# Editing a nanobody against a bacterial EVE domain

The target was a bacterial EVE domain-containing protein. Its binding site consisted mostly of loops, mixing acidic side chains with hydrophobic and small polar ones. All structures and outcomes here came from computational prediction, and none was measured in an assay.

Target sequence: MTTWLLKSEPDVYSYDDLVRDQRTHWDGVTSAPAQKHMRAIEEGDEAFIYHSGDEKRIVGLAKVVRGAYEDPDHAGETIASTGEPKFVLFDLAPKKAAKEPVPLSKIKGDKRFAEFTLVKQSRLSVMPVPPALDKVLREWAGL

Starting nanobody: DVQLVESGGGLVQPGGSLRLSCAASESISSRAPSAWYRQGPGEQRELVAVIAFGGTIRYADSVKGRFTISRDNAKNMVYLLMSNLRPEDTAVYYCNRGIDVPWGQGTQVTVSS

Predicted complex (target, then binder):
């Protein structure tokens, strides 16, 4: 089981929208680095939902209810070197809203997170969370 | 990698209309979000219109009824039709196609009597 962090613009799709829908496919991701991470996502994994833009905070936890699968809108588009689908989706359900949303400023202010991808790669919207950091984030968020 | 290019801005009188376009240099996910933001002189960038996840369209209250967002996925294009323009609509307009896609240079809209 791997824990992920997923960025979303709340004006596009918020954690509250996920709660309303109860299940969604995670889509709309264009970049190759993010798609590479998505291809590794499996059913039973968990994901922090991070609201980007002006909010800049972790707002809740979701569960992966379907692991990575080829996006039917891009069927047959493959990575030449591996043959893997270029674009994938995965499905999420909400698990628990954070009791204490975790702002980016708190993460940046803690030395344990100095090399965390969220701090280092502002444009990457999908990333794994190392187990030690996962524990810290859950404690901070009341998750 | 992906570059967004906004166009269609210009100088227009109050009450006028403009149609903005947003082109992408490369393939974008057909499911990418589609949004327009604007930034006026000395202001922060603000949301104008969005085609949200699942196709729901939302507008800022200040433009509701006057602006229409649309997209053409086959051409990787997003549009903003602006009608009944007012001086307060003067801004640089930017499109957005998701967190992973860099902002473009924007297109200037100037509404002046």
């Amino acid at each position: 089981m791997t824990t992920w962090l997923l960025k979303s613009e709340p004006d596009v799709y918020s954690y509250d929208d996920l709660v309303r829908d109860q299940r969604t496919h995670w889509d709309g991701v264009t970049s190759a680095p993010a798609q590479k991470h998505m291809r590794a996502i499996e059913e039973g994994d968990e994901a922090f939902i991070y609201h980007s833009g002006d909010e800049k905070r972790i707002v809740g936890l979701a569960k992966v209810v379907r692991g990575a699968y080829e996006d039917p809108d891009h069927a047959g588009e493959t990575i030449a070197s591996t043959g893997e689908p270029k674009f994938v989706l995965f499905d999420l359900a909400p698990k628990k809203a954070a009791k204490e949303p975790v702002p980016l400023s708190k993460i940046k202010g803690d030395k344990r997170f100095a090399e965390f991808t969220l701090v280092k790669q502002s444009r990457l919207s999908v990333m794994p969370v190392p187990p030690a950091l996962d524990k810290v984030l859950r404690e901070w968020a009341g998750l | 990698d992906v570059q967004l290019v906004e166009s269609g801005g210009g100088l227009v009188q109050p009450g006028g209309s403009l149609r903005l376009s947003c082109a992408a240099s490369e393939s974008i996910s057909s499911r990418a979000p589609s949004a327009w933001y604007r930034q006026g002189p000395g202001e922060q960038r603000e949301l104008v219109a969005v085609i949200a996840f699942g196709g729901t369209i939302r507008y800022a209250d200040s433009v509701k009824g006057r602006f229409t967002i649309s997209r053409d996925n086959a051409k990787n294009m997003v549009y903003l039709l602006m009608s009944n323009l007012r001086p307060e609509d003067t801004a640089v307009y930017y499109c957005n196609r998701g967190i992973d896609v860099p902002w473009g240079q924007g297109t200037q809209v100037t509404v002046s009597s």

Numbering runs sequentially along each chain rather than following an antibody scheme. Each variant was built on the incumbent, the best design so far, and compared with it.

## 1. Positions 58 and 102

With glutamine in place of Arg58 and methionine in place of Pro102, the binder was predicted to bind far less avidly than the incumbent. Arg58, in CDR2, had hydrogen-bonded to the backbone of target Asp11, while Pro102, in CDR3, had rested against target Arg123. No reliable pose emerged, and neither edit could be blamed individually.

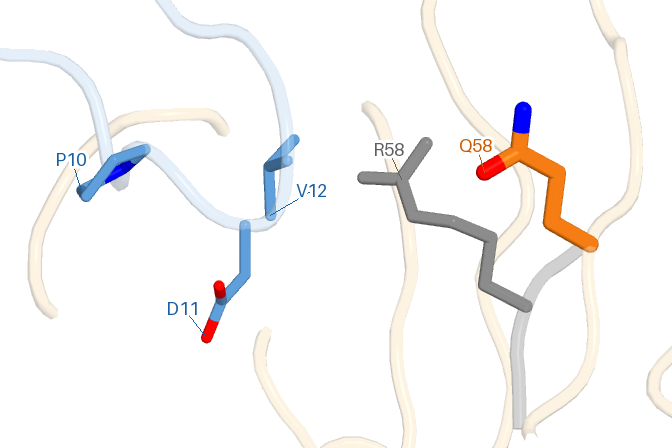
Glutamine in place of Arg58 near target Asp11, with the old side chain gray, the new one orange and target residues blue. Dashes in these pictures mark polar contacts in a single prediction; the discussion ignores those that don't recur across predictions.

## 2. Position 31

Asparagine in place of CDR1's Arg31 raised predicted affinity, and this variant became the incumbent. Arginine had formed salt bridges with target Asp27, Asp71 and Asp73 and a hydrogen bond with His25. Asparagine hydrogen-bonded to Asp27 and Asp73, while binder Pro33 gained contact with target Gly28. The shorter side chain may have let the loop settle closer.

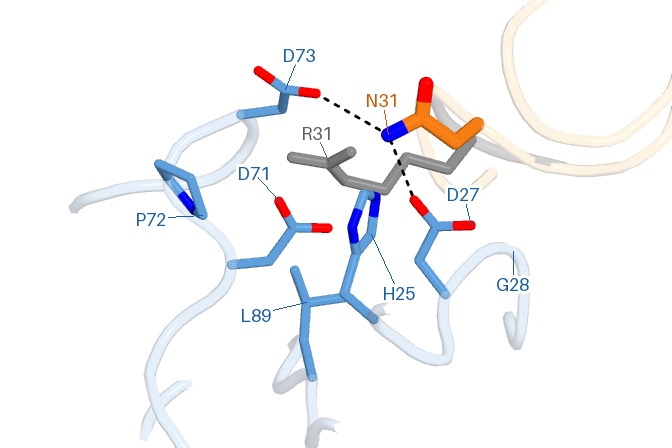
Asparagine in place of Arg31, near target Asp27, Asp71 and Asp73.

## 3. Position 27

Glycine in place of CDR1's Ser27 hindered modelled binding. Serine had only grazed target Thr30 and Phe87, and glycine grazed just Phe87. Elsewhere, CDR2 contacts were reshuffled and binder Asn31 lost its hydrogen bond to target Asp27, suggesting an indirect effect through loop shape.

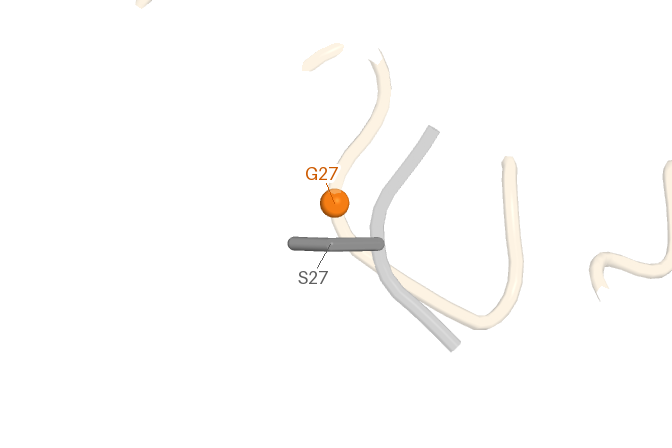
Glycine in place of Ser27, with no target residue close enough to draw.

## 4. Position 31

The variant with threonine in place of Asn31 probably bound much less strongly, according to the model. Asparagine's hydrogen bonds to target Asp27 and Asp73 gave way to an uncertain pose. Threonine, shorter and branched near the backbone, may have lacked the reach that asparagine and arginine both offered.

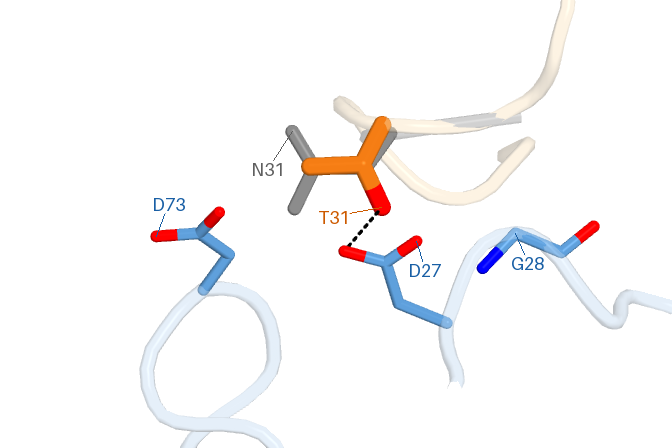
Threonine in place of Asn31, near target Asp27 and Asp73.

## 5. Position 34

Alanine in place of CDR1's Ser34 was predicted to bind less avidly than the incumbent. Neither residue touched the target consistently, and CDR3 even gained contacts with target Glu9 and Thr30. The contacts did not explain the decline.

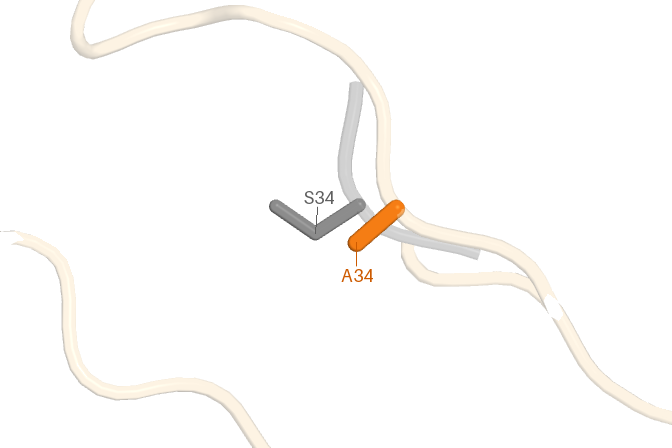
Alanine in place of Ser34, with no target residue near enough to show.

## 6. Position 28

Tyrosine in place of CDR1's Ile28 sharply lowered predicted affinity. Isoleucine had merely brushed target Thr30 and His74, yet tyrosine left no dependable pose. Perhaps the larger ring disturbed the loop's own packing.

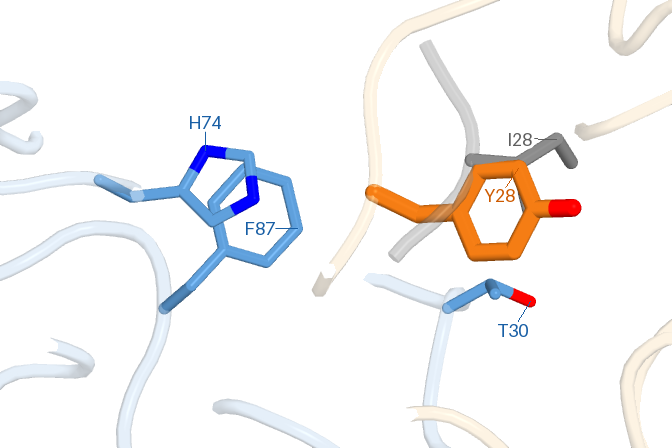
Tyrosine in place of Ile28, near target Thr30, His74 and Phe87.

## 7. Position 30

Lysine in place of CDR1's Ser30 greatly helped predicted binding and was carried forward. Like serine, it lay against target Asp73 and hydrogen-bonded through its backbone to His74, though serine's additional bond to His74 disappeared. Positive charge beside an acidic loop plausibly explained the gain, although no salt bridge appeared.

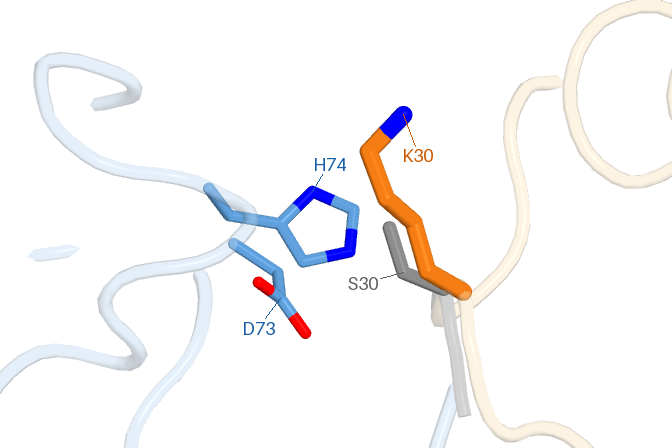
Lysine in place of Ser30, beside target Asp73 and His74.

## 8. Position 31

With arginine in place of Asn31, now alongside Lys30, the binder probably bound less strongly in the model. The salt bridges to target Asp27, Asp71 and Asp73 returned, but binder Pro33 lost contact with target Gly28, and binder Phe53 with target Val12. Again, close fit seemed to outweigh charge pairing here.

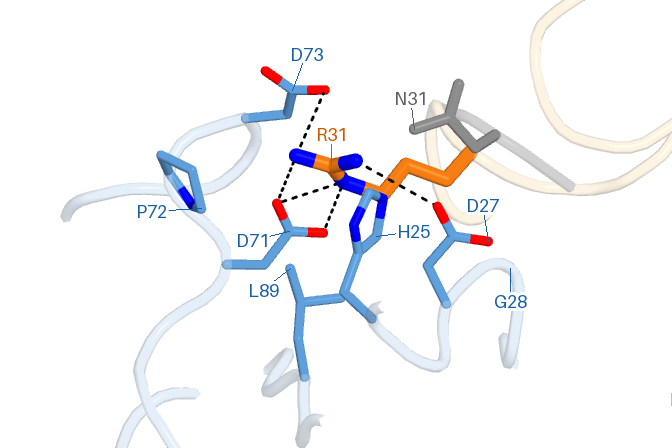
Arginine in place of Asn31, near target His25, Asp27, Asp71 and Asp73.

## 9. Position 50

The variant with arginine in place of CDR2's Val50 was expected to bind far less avidly than the incumbent. Valine had lightly touched target Asp11 and Val12, whereas arginine yielded no trustworthy pose. Despite the nearby acid, a long charged side chain may not have fitted.

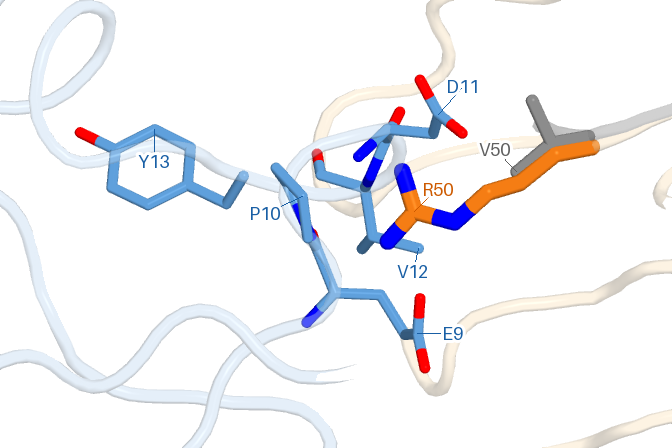
Arginine in place of Val50, overlaid on the earlier pose near target Asp11 and Val12.

## 10. Position 33

Valine in place of CDR1's Pro33 cut predicted affinity steeply. It kept proline's contact with target Val12 but not Gly28. Despite gains in other loops, binder Ser29 and Asn31 lost hydrogen bonds to target Thr30 and Asp27, respectively. Proline's rigid ring had probably held CDR1 in shape.

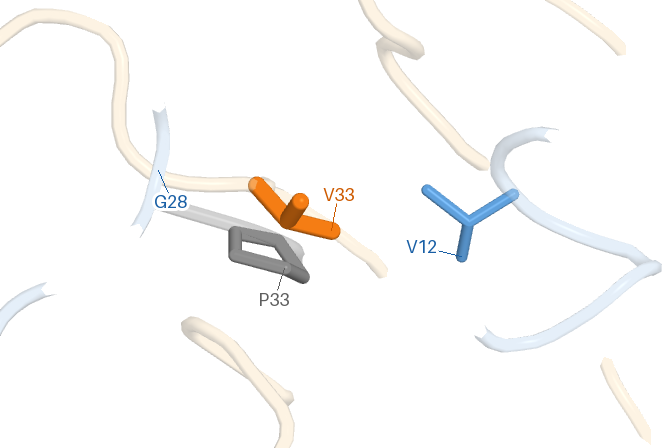
Valine in place of Pro33, near target Val12 and Gly28.

## 11. Position 58

Histidine in place of Arg58 was roughly neutral for predicted binding, so the incumbent stayed. Arginine's packing and hydrogen bond with target Asp11 dwindled to a glancing contact, suggesting that this bond contributed little.

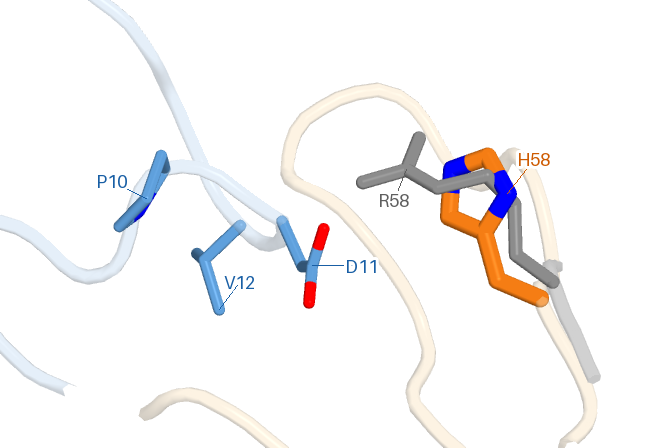
Histidine in place of Arg58, near target Pro10, Asp11 and Val12.

## 12. Position 29

The variant with aspartate in place of CDR1's Ser29 probably bound far less strongly, by the model's estimate. Serine had nestled against target Gly28, its backbone hydrogen-bonded to target Thr30. Aspartate gave no convincing pose, possibly because target Asp27 and Asp71 repelled its charge.

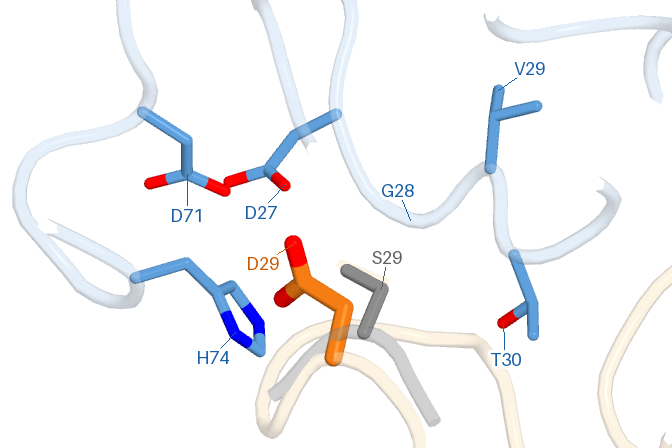
Aspartate in place of Ser29, laid onto the earlier pose near target Asp27, Gly28, Thr30 and Asp71.

## 13. Position 30

Arginine in place of Lys30 was predicted to bind about as well as the incumbent, which remained. It kept the backbone hydrogen bond to target His74, leaned on that residue and bonded to the backbone of Asp73. Either long, positive side chain appeared to serve.

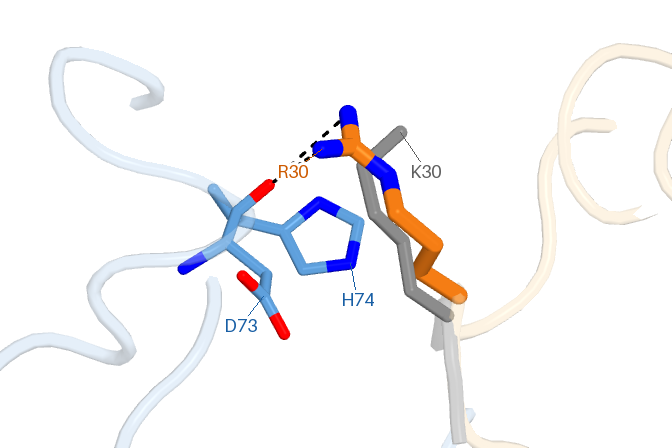
Arginine in place of Lys30, beside target Asp73 and His74.

## 14. Position 102

Glutamine in place of Pro102 greatly lowered computed affinity. Proline's contact with target Arg123 vanished, and glutamine only skimmed target Thr30 and Ser31. The whole binder shifted, forming new contacts but breaking CDR1's backbone hydrogen bonds to target Thr30 and His74. This proline apparently helped set the docking orientation.

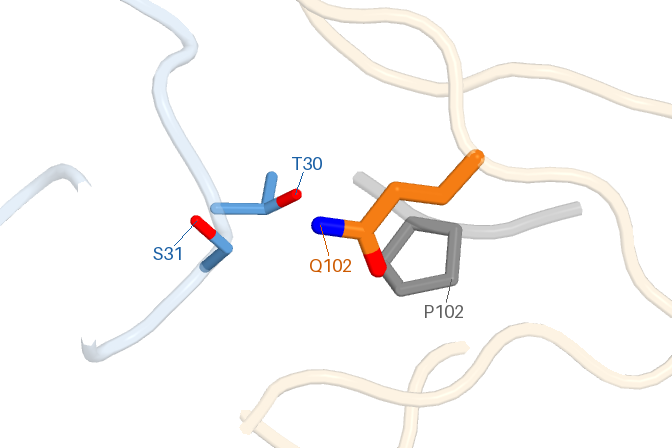
Glutamine in place of Pro102 near target Thr30 and Ser31, with the old binder laid onto the new pose.

## 15. Positions 27 and 29

Glycine in place of Ser27 and asparagine in place of Ser29 together helped predicted binding, giving a new incumbent. Gly27 remained peripheral. Asn29 kept serine's contacts, extended its packing to target Val29, Thr30 and Phe87, and hydrogen-bonded to Val29's backbone. Since glycine alone had hurt an earlier incumbent, asparagine was the likelier contributor, but it was never tested separately.

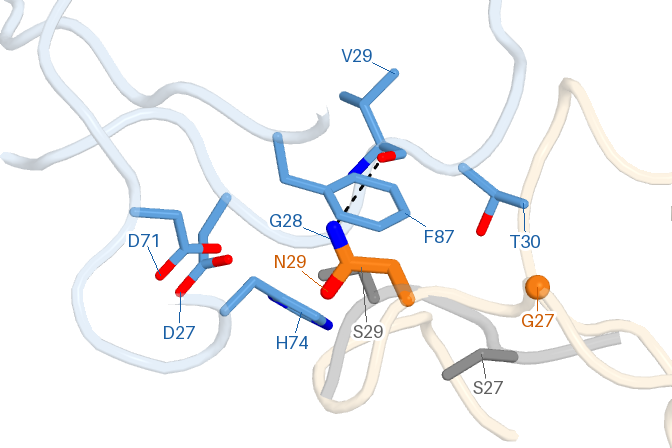
Asparagine in place of Ser29 and glycine in place of Ser27, with target Gly28, Val29, Thr30 and Phe87.

## 16. Position 100

With proline in place of CDR3's Asp100, the modelled binder probably bound much less strongly. Aspartate had hydrogen-bonded to the backbone of target Thr30 and Ser31, and to Ser31's side chain. Proline, which lacks a polar side chain and constrains the backbone, presumably could not reproduce this, and no reliable pose emerged.

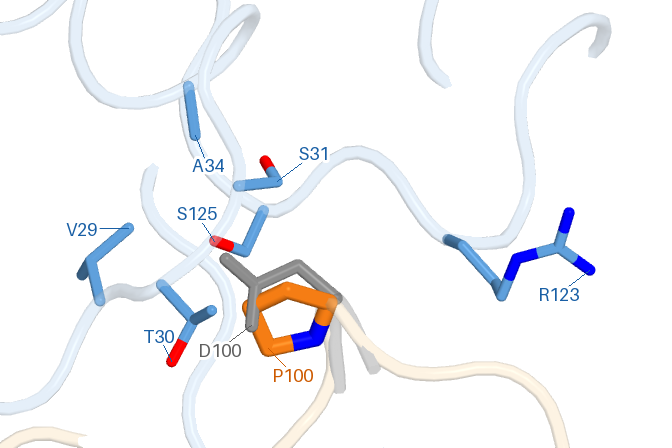
Proline in place of Asp100, overlaid on the earlier pose near target Thr30 and Ser31.

## 17. Positions 100 and 102

Serine in place of Asp100 with tryptophan in place of Pro102 was expected to bind far less avidly than the incumbent. Their predecessors had engaged target Thr30, Ser31 and Arg123, and the new pose was uncertain. Either shortened polar reach or added bulk could have been responsible.

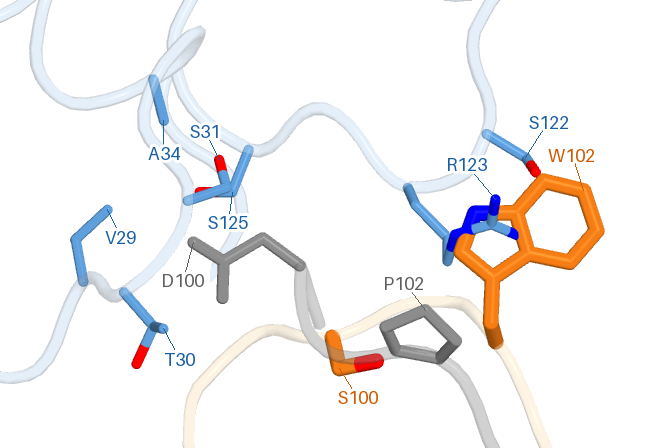
Serine in place of Asp100 and tryptophan in place of Pro102, on the earlier pose near target Thr30, Ser31 and Arg123.

## 18. Positions 30 and 53

Aspartate in place of Lys30 with glycine in place of CDR2's Phe53 sharply reduced predicted affinity, leaving no credible pose. Lysine had bonded to target Asp73 and His74, while phenylalanine had covered target Val12, Tyr13, His25 and Asp27. Charge reversal and the missing ring were both plausible, inseparable causes.

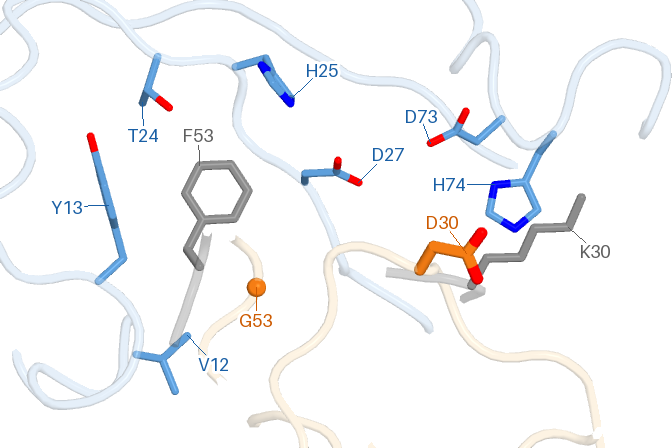
Aspartate in place of Lys30 and glycine in place of Phe53, on the earlier pose near target Val12, Tyr13, Asp73 and His74.

## The resulting design

Variant 15 was best overall, with a confidently modelled interface and far better predicted binding than the starting nanobody. It carried Gly27, Asn29, Lys30 and Asn31, all in CDR1.

Final sequence: DVQLVESGGGLVQPGGSLRLSCAASEGINKNAPSAWYRQGPGEQRELVAVIAFGGTIRYADSVKGRFTISRDNAKNMVYLLMSNLRPEDTAVYYCNRGIDVPWGQGTQVTVSS

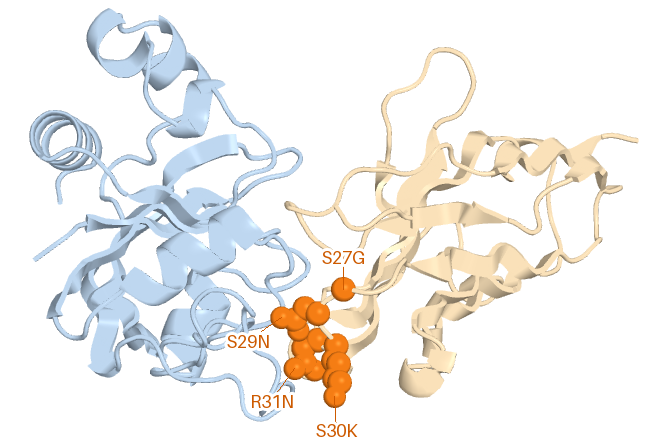
The final complex, with the target pale blue, the binder pale orange and side chains differing from the start as orange spheres.

## What this target wants

The predictions favored a close-fitting, polar CDR1: asparagine at 29, alongside Gly27, against the target's Gly28–Thr30 loop; lysine or arginine at 30 beside target Asp73; and asparagine at 31, bonding to target Asp27 and Asp73.

They also favored keeping the binder's Pro33 and Pro102, probably for shape, and Asp100 for hydrogen bonds to target Thr30 and Ser31. Binder Phe53 supplied an aromatic surface beside target Val12 and Tyr13, and Ile99 a hydrophobic one against Lys7 and Ser8, though neither was tested alone. Position 58 tolerated histidine.

The models argued against negative charge at binder position 29, threonine or arginine at 31, alanine at 34 and bulky replacements at 28 or 50. Even on this acidic surface, they favored positive charge only where it seemed to fit.